Researcher: The target is an archease domain-containing protein, or possibly one domain of it. Its sequence is: MSDPGFELFETTADVGIMAWGGTPEELFANTARGMFVLMVDSGTVRSTGILPIEARGRDLPSLLVAWLNELLYRCEAEGWAPSNVRVTTVEGERVSGELVGEPTDPERHRFKGVVKAATYHLLECHKVDDRWHARVVFDV

The starting minibinder, 86 residues long, is: MSIEEIIEKIEELKEKVEELLEEYDEDDIELYREIRELLYKIYILLRRLYVLGQELEYELRQAGYDEEDIENVEKFIEEVDKEMKQ

Structure prediction before any mutation:
Amino acid sequence: MSDPGFELFETTADVGIMAWGGTPEELFANTARGMFVLMVDSGTVRSTGILPIEARGRDLPSLLVAWLNELLYRCEAEGWAPSNVRVTTVEGERVSGELVGEPTDPERHRFKGVVKAATYHLLECHKVDDRWHARVVFDV
Amino acid sequence: MSIEEIIEKIEELKEKVEELLEEYDEDDIELYREIRELLYKIYILLRRLYVLGQELEYELRQAGYDEEDIENVEKFIEEVDKEMKQ
Repeated sequence: MSDPGFELFETTADVGIMAWGGTPEELFANTARGMFVLMVDSGTVRSTGILPIEARGRDLPSLLVAWLNELLYRCEAEGWAPSNVRVTTVEGERVSGELVGEPTDPERHRFKGVVKAATYHLLECHKVDDRWHARVVFDV
Repeated sequence: MSIEEIIEKIEELKEKVEELLEEYDEDDIELYREIRELLYKIYILLRRLYVLGQELEYELRQAGYDEEDIENVEKFIEEVDKEMKQ
């Protein structure tokens, strides 16, 4: 069984993601994949196009939040349905990668709900031993 | 886009909506759709401002600014949140 690198959680008050990876790039990709699960049934989205994505942040946790919020913004502003993501680099105060998917098709895409923002609430992003971990709470 | 550039774009779009509303006729489906598209663009830009405001607040707190310095940013975020819900 392949490891998806994330796990969703929901409490009475919070909706969020715990994620992990062997590198910061994997962590950032897996956190984004978790966020996409909150947004859309990925089985309804084809992987026919790519949007290049860049984001900046002063430290690793804030960079993760900026990365997720840039992805959300691009989906909404450009009418894009996400299917997957690739993270090219996470270095210093910058992340770059590619948002995979296609233009939104209301007839075919099964959206689950609106994710308004990734937040700083209960935010964690750090390395434990040789594995990177994150916790992100979303405003839905 | 910077926060200020986004604010300017929102005001531009609001002005365009106001101009179209002066010509609005309930039977003009194409005008109705144009107004709705502009309102949606305004909403998306407001969400972007909300995110950028929260990011700025976080960065100021990490840099050690005191509560008086941050208060204007907090008020800005509240105003944006209010507008998104209208």

Where does it sit?

Modeller: Its second helix lies against the target's helical residues S62, N69, E70, Y73, E76 and A77, and reaches loop residues R58, D59, V115 and Y120. All structures and binding effects here are computed, with no experimental test.

Researcher: Binder R47 packs against target E76, forms a salt bridge with it and hydrogen-bonds to the V115 backbone. How should R47K rank against the starting design?

Modeller: Above it in predicted binding, so it becomes the running best. K47 keeps those contacts and adds target K116. Binder Y50 now meets target K116 and A117, and D81, on the binder's third helix, pairs with K116. The shorter cation may let these neighbours settle closer.

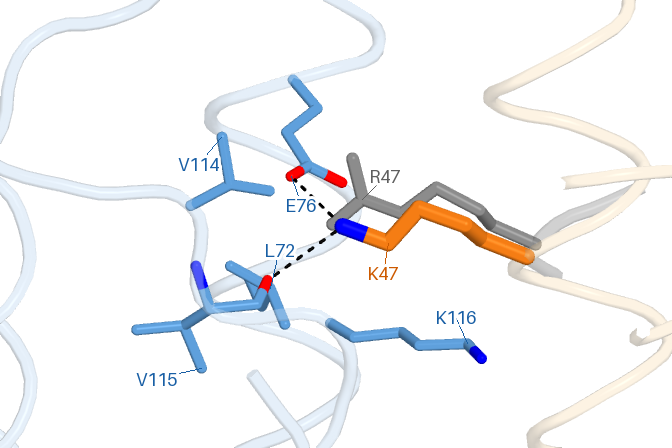
R47K is shown with the old side chain gray, the new one orange, and target L72, E76, V114, V115 and K116 blue. Each close-up shows one of several predicted models, with close polar atoms joined by dashes; the description keeps to bonds found in a majority of the models.

Researcher: Binder R48 pairs with target E70 and rests on Y73, while V51 touches target N69. How does R48P with V51L compare in predicted affinity?

Modeller: It falls far short, with no reliable pose. Proline probably disrupts the helix, though the two effects cannot be separated.

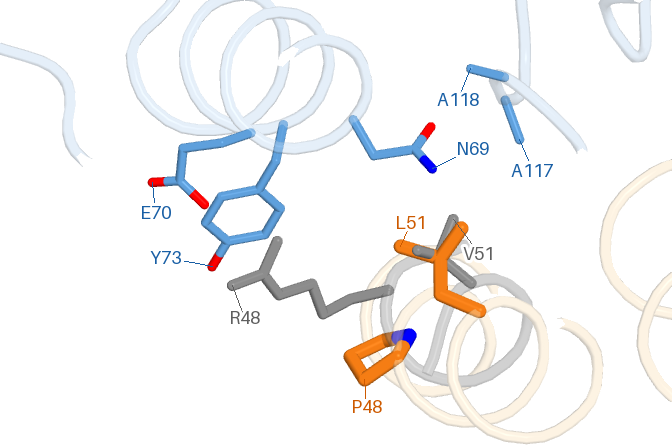
R48P and V51L appear with target N69, E70 and Y73.

Researcher: Binder I44 sits against target Y73, E76 and A77, and E59 pairs with target R58. Does I44K with E59Y improve predicted binding?

Modeller: No, it declines sharply, and the placement is uncertain. Burying a charge and removing a salt bridge could both contribute.

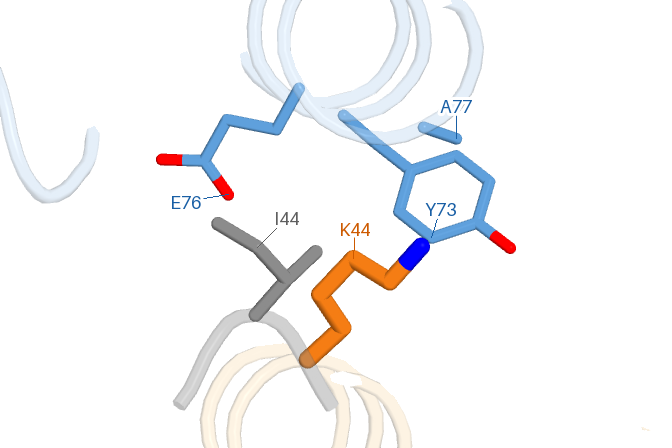
I44K appears with target Y73, E76 and A77.

Researcher: Binder Y43 and L45 only graze target V114 and Y73, respectively. Is Y43M with L45E favourable?

Modeller: No, it is predicted to be unfavourable. M43 has no stable contact, E45 still grazes Y73, and binder Y50, D81 and M84 all lose target K116. These peripheral mutations may shift the binder's helices.

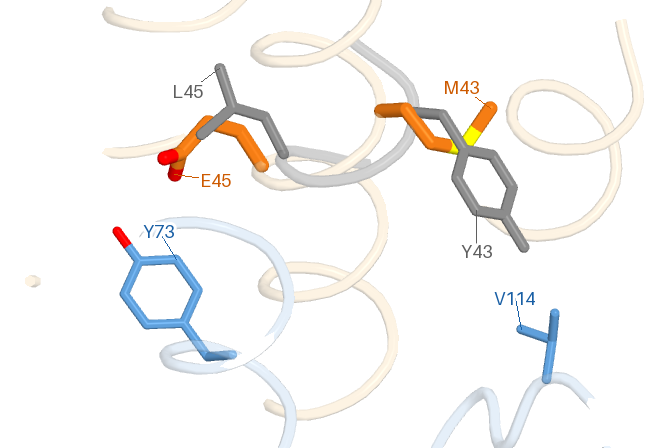
Y43M and L45E appear with target Y73 and V114.

Researcher: Binder V51 rests on target N69. Would V51G strengthen predicted binding?

Modeller: No, it would weaken greatly. G51 makes no lasting contact, and glycine probably both leaves a gap and loosens the helix.

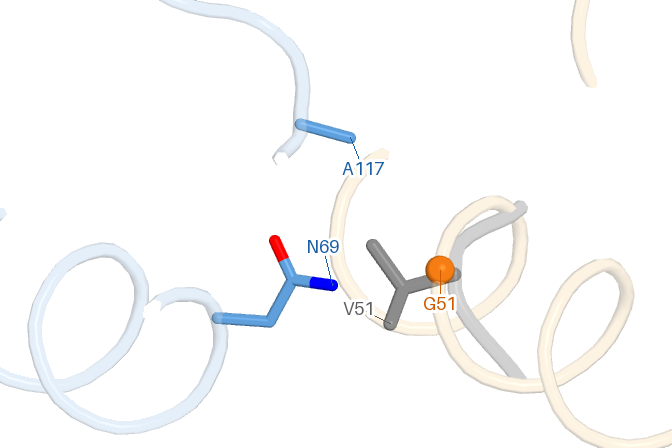
V51G appears with target N69 and A117.

Researcher: Binder L39 has no consistent target contact, while I44 meets target Y73, E76 and A77. Could L39K with I44V tighten the modelled hold?

Modeller: Yes, a tighter hold is predicted, and both join R47K in the running best. V44 keeps the same partners, and K39 gains none. Valine may fit more neatly, or lysine may suit an exposed position, but the contacts do not explain the gain.

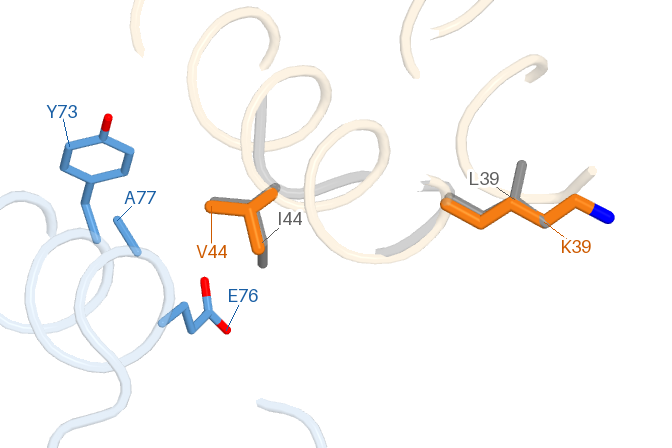
L39K and I44V appear with target Y73, E76 and A77.

Researcher: Binder R48 still engages target E70 and Y73. Where should R48V rank?

Modeller: Far below the running best in predicted binding. Valine keeps Y73, and binder K47 gains a hydrogen bond to the target's K116 backbone, but that apparently cannot replace the E70 salt bridge.

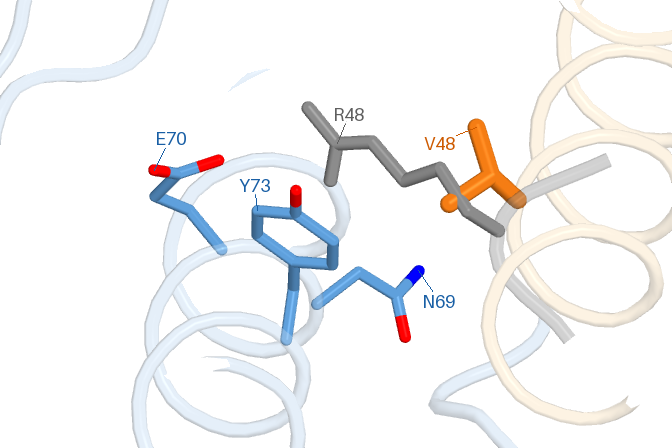
R48V appears with target N69, E70 and Y73.

Researcher: Binder Q54 brushes target Y120 and D139. How does Q54M compare in predicted affinity?

Modeller: It outperforms the running best and is carried forward. M54 lightly touches target A117, A118, T119 and Y120. A flexible nonpolar side chain may suit this stretch, though such faint contacts leave the reason uncertain.

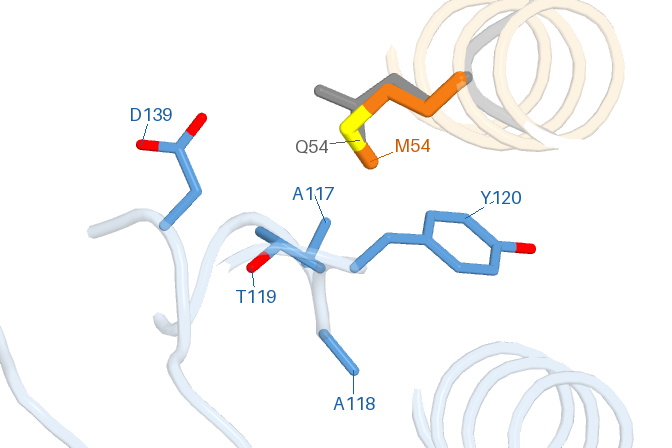
Q54M appears with target A117, A118, T119, Y120 and D139.

Researcher: R48E reverses the binder charge that pairs with target E70, beside Y73. Does predicted binding improve?

Modeller: No, it declines steeply. E48 keeps Y73, while binder K47, M54 and E55 gain contacts with the target's K116 backbone, T119 and Y120, respectively. Losing the bridge and placing an acid near E70 probably outweigh these.

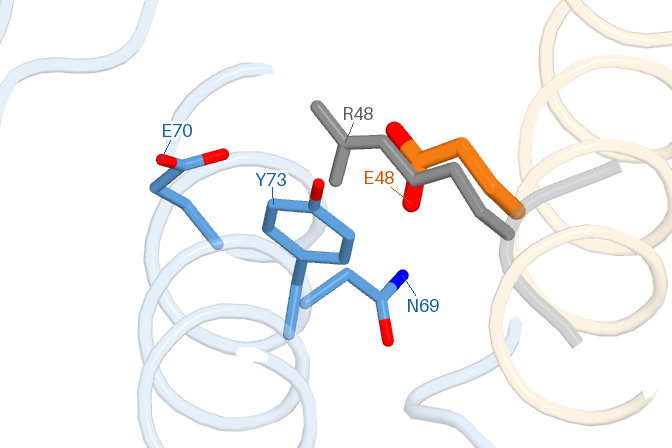
R48E appears with target N69, E70 and Y73.

Researcher: Binder K47 engages target E76, V115 and K116, and Y58 lies against target S62 and Y120. Is K47I with Y58Q favourable?

Modeller: No, it is predicted to be highly unfavourable. The pose changes, with I47 against target M18 and W20, and Q58 hydrogen-bonded to target T12. Removing both anchors may release the binder from its original position.

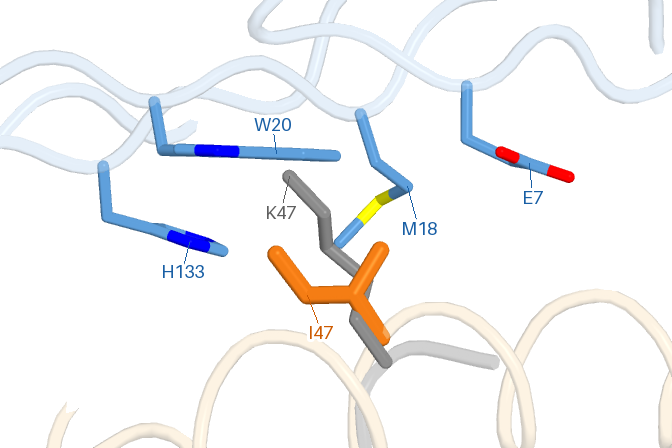
K47I appears with target E7, M18, W20 and H133, with the old binder laid onto the new pose.

Researcher: Would K47W alone, replacing that lysine at target E76, V115 and K116, strengthen predicted binding?

Modeller: No, it would weaken greatly. W47 meets target N69 and Y73 and hydrogen-bonds to the K116 backbone. Binder Y40 gains the target's E76 backbone and M54 settles on T119, but binder V44 loses E76 and A77. The bulky ring forfeits the salt bridge and probably displaces its neighbour.

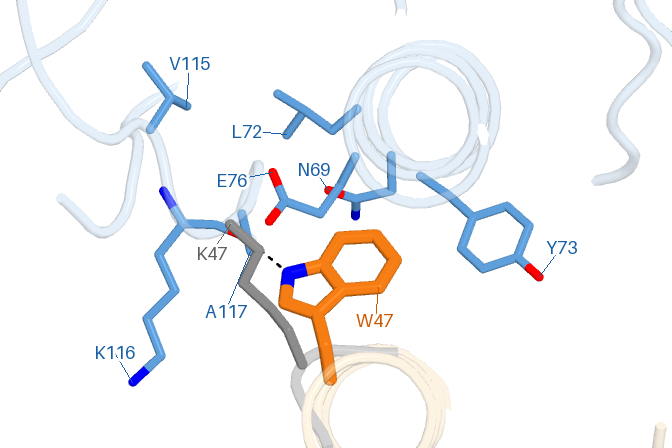
K47W appears with target N69, Y73, E76, V115 and K116.

Researcher: Binder V44 touches target Y73, E76 and A77, and D81 pairs with target K116. Could V44K with D81W tighten the modelled hold?

Modeller: No, a much looser hold is predicted, without a dependable pose. Crowding at 44 and a lost charge pair at 81 are both plausible causes.

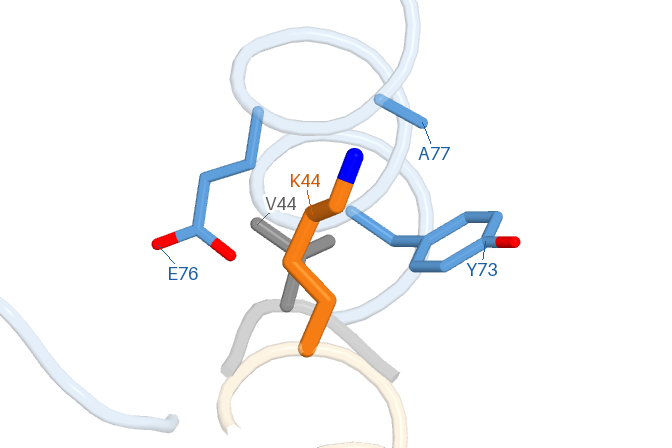
V44K appears with target Y73, E76 and A77.

Researcher: How should R48S rank, replacing the binder arginine at target E70 and Y73?

Modeller: Below the running best in predicted binding. Serine only skims Y73 and loses E70, which likely outweighs binder K47's added bond to the target's K116 backbone.

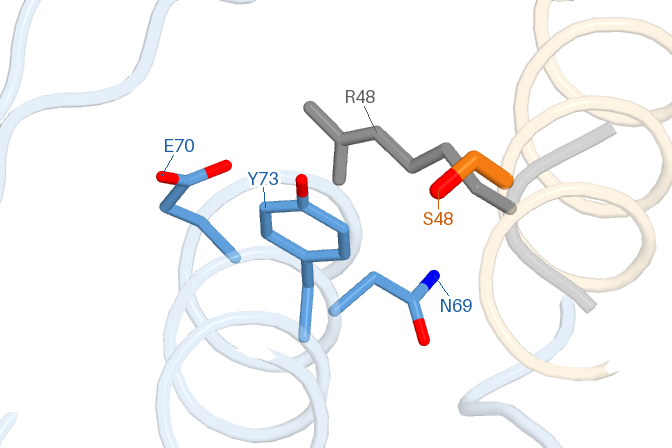
R48S appears with target N69, E70 and Y73.

Researcher: R48F puts an aromatic ring where that arginine meets target E70 and Y73. How does its predicted affinity compare?

Modeller: It falls far short. Phenylalanine lies against Y73 but cannot pair with E70, suggesting that packing alone is insufficient.

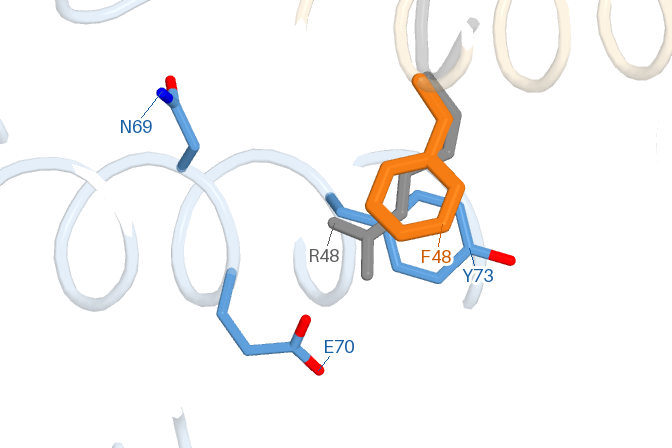
R48F appears with target N69, E70 and Y73.

Researcher: Binder K47 contacts target E76, V115 and K116, and R48 contacts target E70 and Y73. Does K47L with R48A improve predicted binding?

Modeller: No, it declines severely, and this mutant cannot be placed reliably. Neither new residue can pair with the target's glutamates, which probably matters.

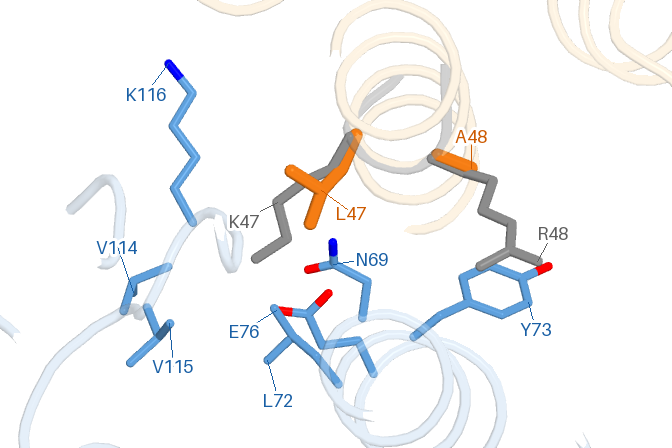
K47L and R48A, laid onto the earlier design's pose, appear with target Y73, E76, V115 and K116.

Researcher: Is R48A favourable alone, trimming the binder side chain at target E70 and Y73?

Modeller: No, it is predicted to be unfavourable. Alanine retains Y73, and binder K47 bonds to the target's K116 backbone. The missing E70 bridge is again the likely cost.

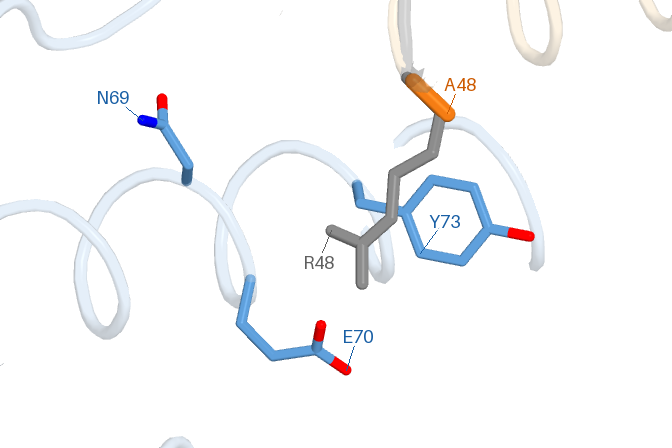
R48A appears with target N69, E70 and Y73.

Researcher: If the binder carried R48N, an amide replacing the arginine at target E70 and Y73, would predicted binding strengthen?

Modeller: No, it would weaken greatly. N48 keeps Y73, and binder K47 adds the same backbone bond, but a short neutral amide apparently cannot stand in for arginine at E70.

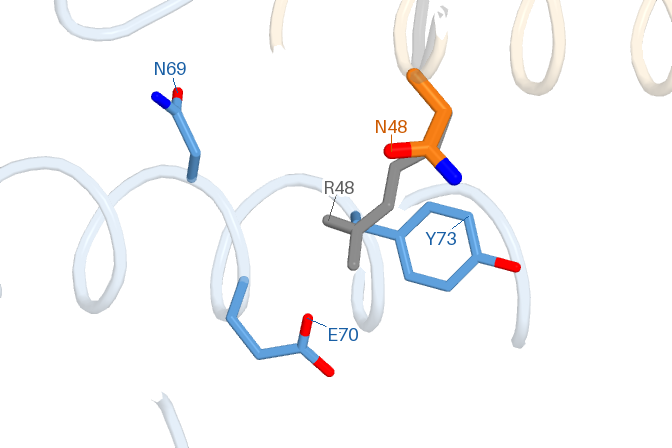
R48N appears with target N69, E70 and Y73.

Researcher: Binder V44 nestles against target Y73, E76 and A77. Could V44K alone tighten the modelled hold?

Modeller: No, a far looser hold is expected. K44 keeps Y73 and A77 but loses E76. Binder E55 gains target Y120, while binder K85 approaches the like-charged target K116. Lysine seems too long and polar for this patch.

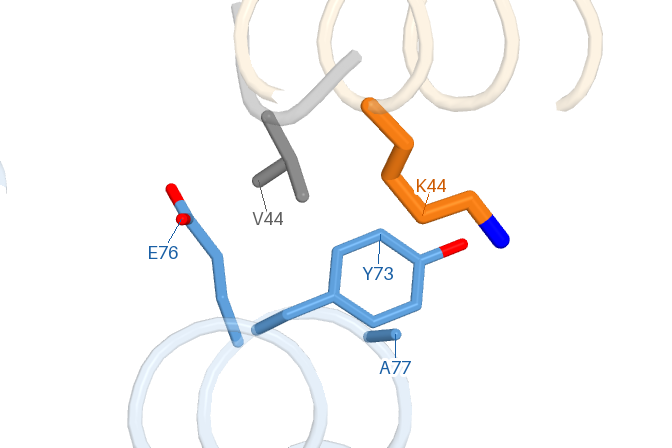
V44K appears with target Y73, E76 and A77.

Researcher: Which design is best overall?

Modeller: The one carrying L39K, I44V, R47K and Q54M, with a confidently modelled interface and far better predicted binding than the start: MSIEEIIEKIEELKEKVEELLEEYDEDDIELYREIRELKYKIYVLLKRLYVLGMELEYELRQAGYDEEDIENVEKFIEEVDKEMKQ

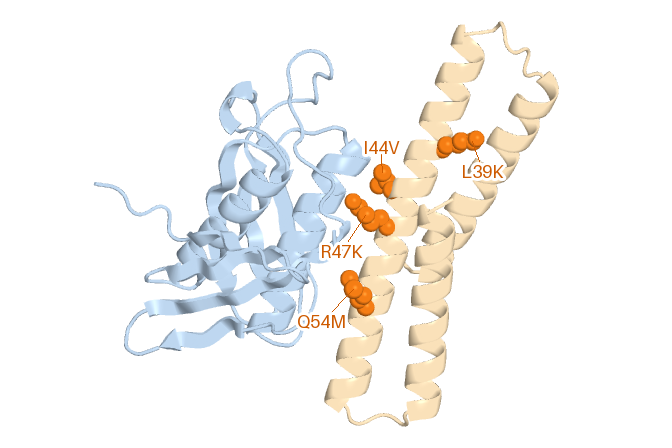
The final complex shows the target in pale blue and the binder in pale orange, with side chains changed from the start as orange spheres.

Researcher: What does this target want from a binder?

Modeller: The predictions favour an intact helix presenting two positive residues: K47 for target E76, K116 and the V115 backbone, and R48 for target E70 and Y73. Every replacement tried at 48 fares worse, serine and alanine less severely, a difference the contacts do not explain.

They also favour compact nonpolar side chains nearby, with V44 against target Y73, E76 and A77, and V51 against target N69, plus methionine over glutamine at 54. In the best model, binder Y50 lies on target K116 and A117 and hydrogen-bonds to D139, Y58 covers target S62 and Y120, and E59 meets target R58. Binder D81 and M84 hold target K116 through charge and packing.

They disfavour lysine at 44, tryptophan at 47, glycine at 51 and losing either glutamate salt bridge, even when new contacts appear elsewhere.